Client: The target is a DinB family protein from Exiguobacterium: MPDKTNTLHLFSTYLEWLDSLIDIDEATWDTPLATGKWSMKAIILHMTNWDDYLMRETVPALQTGREVVFPEFDAFNQRAIDQVERGISSHDVLAEARSTRQTLIESIERRGTLSADAEATLFHILEEFIEHDRHHEHQIDTFLHRSGQEKPS

The starting nanobody, numbered sequentially along its chain, is: QVQLQESGGGLVQAGGSLRLSCAASGGLIKFNAMAWFRQAPGKAREFAAGIDVERGSTDYEDSVKGRFTISRDNAKNTMYLQMNSLKPEDTAVYYCAAGLGLIDEDPFAEKYLKYWGKGTQVTVSS

Consultant: All structures here are computer models, and every effect on binding is predicted from them rather than measured.

Client: What happens with R55S, L100Q, E105N and Y112N together?

Consultant: Predicted affinity is far lower, so the starting sequence remains the working design. In it, the binder's Arg55 forms a salt bridge with target Asp74, Leu100 lies against target Phe70 and Glu128, and Glu105 and Tyr112 both hydrogen-bond to target His135. The variant has no reliable modelled placement, and the blame can't be divided among its mutations.

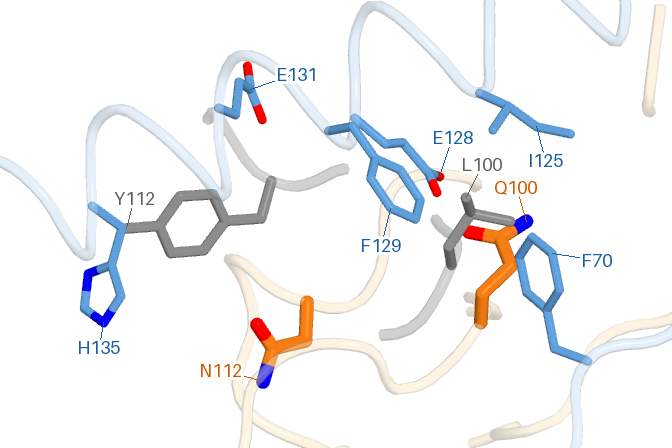
L100Q and Y112N, old side chains gray and new ones orange, with target Phe70, Glu128, Glu131 and His135 in blue. Each close-up shows one of several predicted models, with close polar atoms joined by dashes; a bond that most other predictions lack is treated as absent in the text.

Client: And L100F alone, in CDR3?

Consultant: It ranks worse, and leucine stays. Phenylalanine keeps the contacts with target Phe70 and Glu128 and adds Ile125, but the binder's CDR1 loses contacts with target Glu67, Thr121 and Ile125. The bulkier ring may take up room at the neighboring loop's expense.

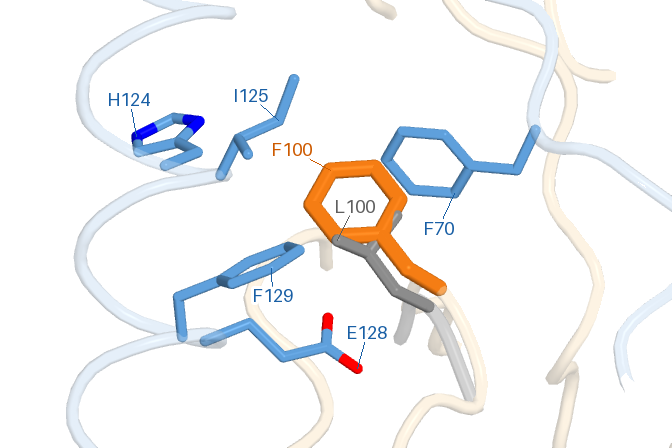
L100F among target Phe70, Ile125, Glu128 and Phe129.

Client: How about N32T, A98L, G99R and I103L?

Consultant: That set is expected to hurt badly and is dropped. The binder's Asn32 originally touches target Phe73, Ile103 rests on target His132 and His135, and Ala98 and Gly99 just graze target Glu128. Enlarging those two small residues could distort CDR3, but there is no trustworthy model of the complex to check.

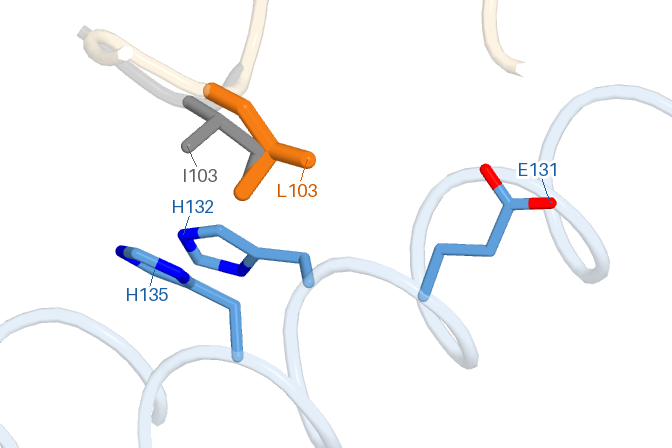
I103L beside target Glu131, His132 and His135.

Client: What does K114S do?

Consultant: It is expected to help, and it joins the working design. This CDR3 lysine lies along target Glu128 and Glu131, forming a salt bridge with the latter. Serine gives that up and hydrogen-bonds to Glu128 through both side chain and backbone. Those short-range bonds seem to be worth more than a flexible charge pair, even though hydrogen bonds to target Thr121 and His124 are lost elsewhere.

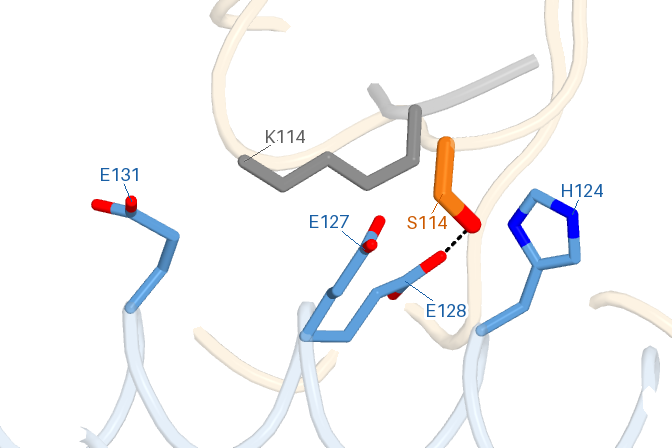
K114S with target His124, Glu128 and Glu131.

Client: Suppose I29V, E54Q, D104E and E105D are added.

Consultant: Predicted affinity is higher, and all four carry forward. In CDR2, Gln54 removes a negative charge near target Glu72 and bonds to the backbone of target Pro71 as well as Phe73. Binder Glu104 gains a hydrogen bond to target Asn77, though it remains near the like-charged Asp74. Binder Val29 loses target Ile125, and Asp105 loses the bonds to target His135 and Gln139, while the binder's Lys30 gains a backbone pairing with target Val68. Relief of repulsion is a plausible contributor, but no mutation is isolated.

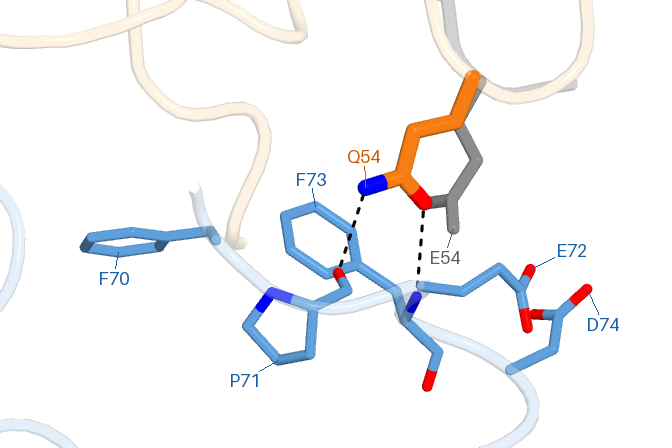
E54Q alongside target Pro71, Glu72 and Phe73.

Client: Does Y115N change anything?

Consultant: The ranking is about the same, so the working design keeps tyrosine. Its ring, at the end of CDR3, leans on target His124, whereas asparagine hydrogen-bonds to that residue. Binder Lys30 also loses its contacts with target Val68 and Val69, so gains and losses may cancel.

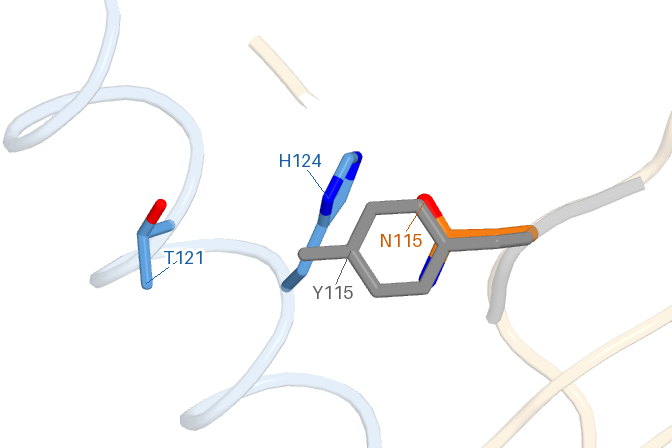
Y115N near target Thr121 and His124.

Client: What about L100R?

Consultant: It ranks far worse and is set aside. Leucine here nestles against target Phe70, Ile125, Glu128 and Phe129. Arginine gains a salt bridge with Glu128 but loses Phe129, and CDR1 gives up contacts with target Val68 and Thr121. The charge pair probably can't repay the cost of putting a charged group in such oily surroundings.

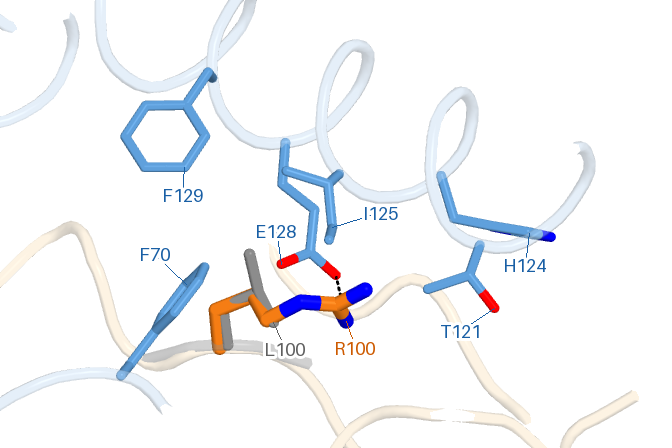
L100R amid target Phe70, Ile125, Glu128 and Phe129.

Client: How do V29L, L100H, L102Y and L113Y fare?

Consultant: Predicted affinity falls sharply, and none is kept. The working design's Leu100 and Leu102 share target Phe70 and Phe129, with Leu102 also reaching target Trp50 and His132. More polar rings may fit that patch poorly. However, the variant can't be placed with confidence, and the other two mutations could contribute.

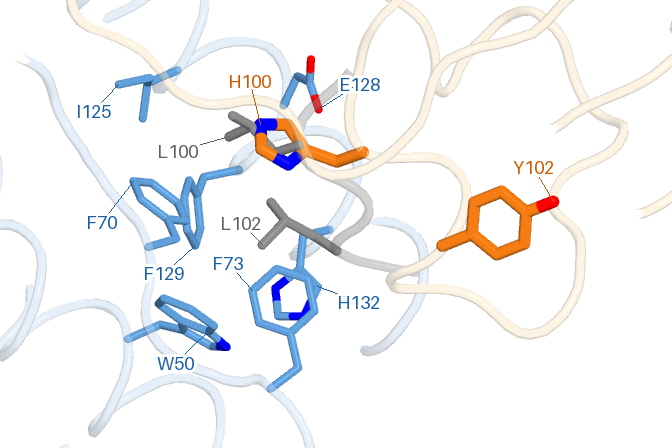
L102Y and L100H, overlaid on the earlier design's pose, with target Trp50, Phe70, Phe129 and His132.

Client: And I103V by itself?

Consultant: Predicted affinity is essentially unchanged, so isoleucine stays. Valine sits on the same target residues, His132 and His135, suggesting that the extra carbon at this CDR3 position adds little.

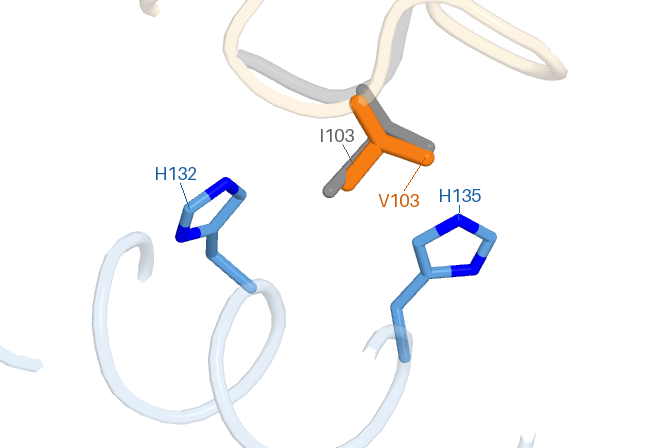
I103V against target His132 and His135.

Client: What is the effect of R55K?

Consultant: It ranks about level and isn't adopted. Either side chain forms the salt bridge from CDR2 to target Asp74, so the two positive groups appear interchangeable.

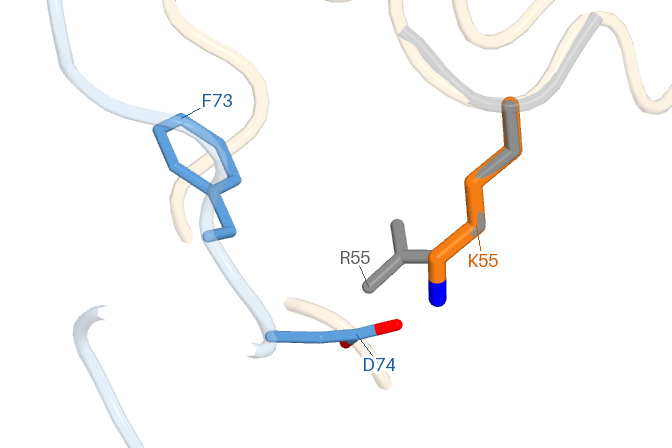
R55K with target Phe73 and Asp74.

Client: Take G27N, N32K, Y112S and S114G together.

Consultant: They are expected to hurt, and the working design stands. Binder Lys32 adds hydrogen bonds to the target backbone at Phe70 and Pro71, while position 27 stays peripheral. But Ser112 loses tyrosine's contacts with target Glu131 and His135, and Gly114 keeps only the backbone bond to target Glu128. The CDR3 losses may outweigh the CDR1 gain.

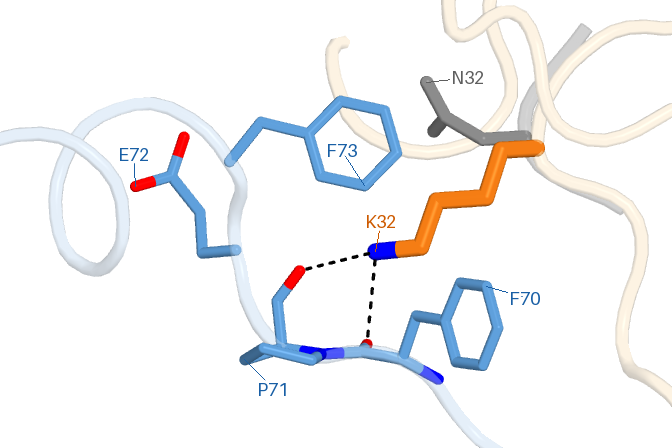
N32K beside target Phe70, Pro71 and Phe73.

Client: What of G27E, G99D, L102D and S114K?

Consultant: This variant ranks far worse and is discarded. It replaces the binder's Leu102, which sits among target aromatic rings, with a charge, and removes the serine that bonds to target Glu128. It also adds acids near target Asp117 and Glu128. Repulsion and lost hydrophobic contact are reasonable guesses, though no dependable complex emerges.

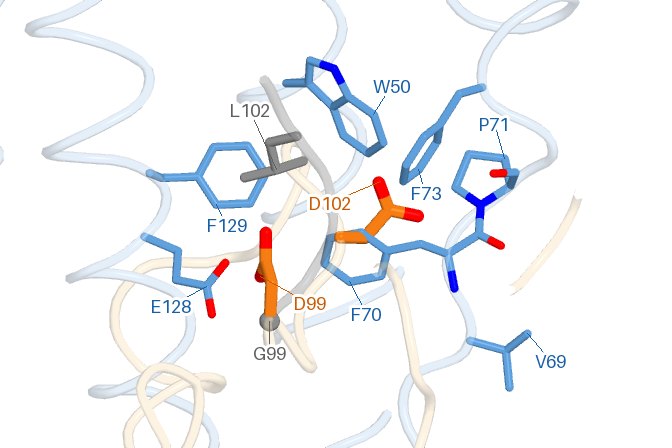
L102D and G99D, superimposed on the earlier design's pose, with target Trp50, Phe70, Glu128 and Phe129.

Client: And L28Q, V29N, L100V and G101N?

Consultant: Much lower affinity is predicted, so nothing carries forward. The binder's Leu28 normally fits against target Leu62, Ala118 and Thr121, with Val29 next door on target Val68 and Thr121. Polar amides would likely suit that surface poorly, and valine shortens the reach of binder position 100. The variant's placement is too uncertain to show what replaces those contacts.

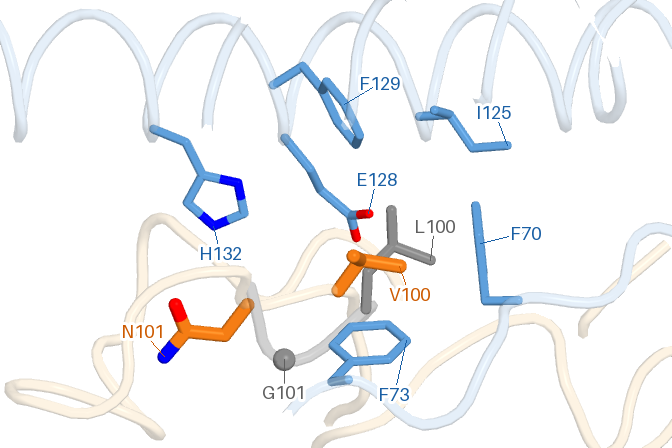
L100V and G101N with target Phe70, Phe73, Ile125 and Glu128.

Client: How does the combination of V53L, R55K, I103V and L113F do?

Consultant: It ranks better and becomes the working design. Binder Lys55 and Val103 keep their predecessors' contacts, and each is neutral alone, which points to the other mutations or to the combination. Yet binder Leu53 makes no consistent target contact, and Phe113 only brushes target Glu128, as leucine does. The binder's Asp105 gains a hydrogen bond to target Gln139, but the contacts don't clearly explain the improvement.

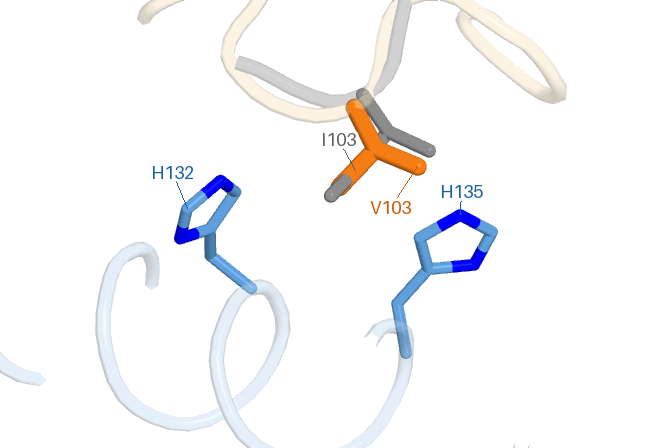
I103V next to target His132 and His135.

Client: What follows from K30I, G101V, E104R and Y115Q?

Consultant: They are expected to hurt a great deal and aren't retained. Binder Arg104 turns a like-charge approach to target Asp74 into a salt bridge, but the nanobody shifts. Its Ile30 lies against target Val68, His124 and Ile125 without lysine's backbone bond to Val68. Binder Leu28 loses its own bond to that residue, along with target Leu62 and Ala118. Dislodging CDR1 probably costs more than the salt bridge returns.

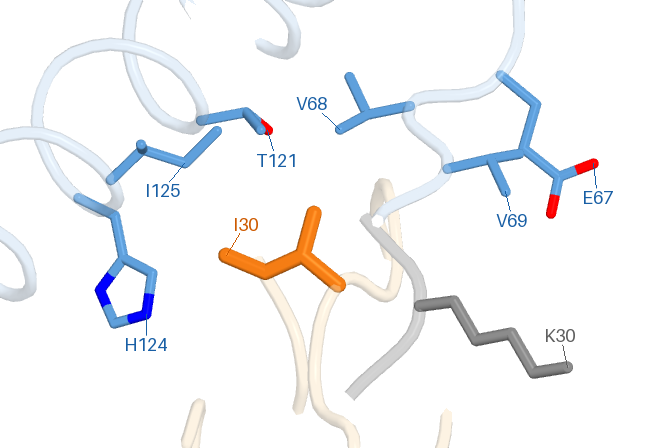
K30I with target Val68, Val69, His124 and Ile125.

Client: What about V29Y, G101D, S114Y and Y115R?

Consultant: Predicted affinity is far lower, leaving the working design unchanged. Large rings replace the binder's compact Val29, on target Val68 and Thr121, and Ser114, bonded to target Glu128. An acid also arrives near Glu128, and the ring on target His124 goes. Crowding is possible, but the modelling settles on no convincing arrangement.

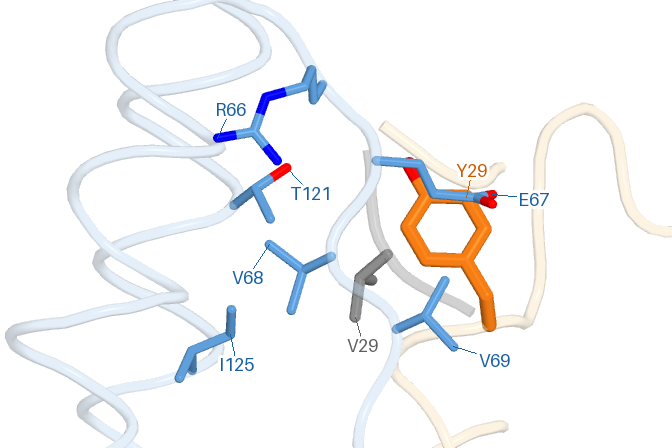
V29Y, laid onto the earlier design's pose, with target Val68, Thr121 and Ile125.

Client: And K55R, L100G, Y112D and Y115F?

Consultant: The variant ranks far worse and is rejected. Binder Arg55 and Phe115 preserve the contacts with target Asp74 and His124. Gly100, though, gives up target Phe70, Ile125 and Phe129, and Asp112 hardly reaches target Glu131, where tyrosine rests. Binder Glu104 finds new partners in target Trp38, His46 and His136, apparently without making up the loss.

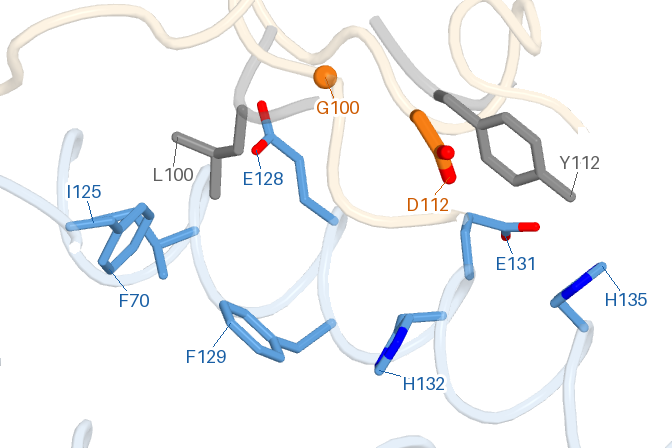
L100G and Y112D with target Phe70, Ile125, Phe129 and Glu131.

Client: Which design is best overall?

Consultant: The one carrying I29V, V53L, E54Q, R55K, I103V, D104E, E105D, L113F and K114S. It ranks far better than the start, and its interface is modelled with confidence: QVQLQESGGGLVQAGGSLRLSCAASGGLVKFNAMAWFRQAPGKAREFAAGIDLQKGSTDYEDSVKGRFTISRDNAKNTMYLQMNSLKPEDTAVYYCAAGLGLVEDDPFAEKYFSYWGKGTQVTVSS

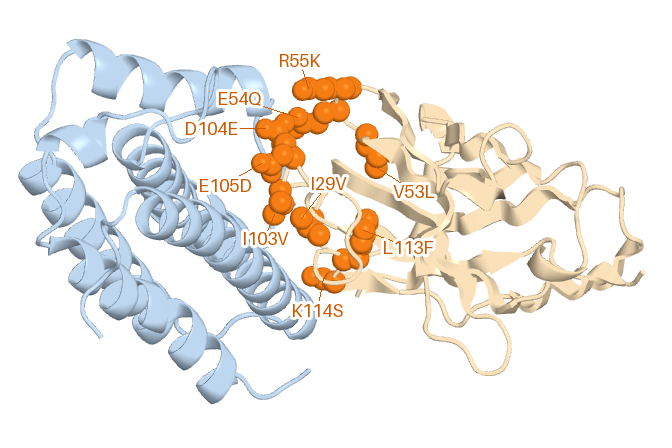
The whole final complex, target pale blue and binder pale orange, with side chains that differ from the start as orange spheres.

Client: So what does this target want from a binder?

Consultant: The predictions favor two hydrophobic anchors. In CDR3, Leu100 covers target Phe70, Ile125 and Phe129, supported by Leu102; both single replacements at 100, phenylalanine and arginine, rank worse. In CDR1, Leu28 and Val29 cover target Leu62, Val68 and Thr121, while the loop's backbone pairs with Val68, although the evidence there comes from combined mutations.

Around these anchors, they favor serine at binder position 114 for bonding to target Glu128, and accept lysine or arginine at 55 opposite target Asp74. Less certainly, they prefer neutral glutamine at 54 beside target Glu72 and tyrosine at 112 on target Glu131. Binder position 103 takes isoleucine or valine, and 115 tyrosine or asparagine. The predictions argue against polar or charged residues in the anchors, tentatively against enlarging the binder's Gly99 or Gly101, and against gaining a salt bridge at the price of hydrophobic contact or CDR1's backbone pairing.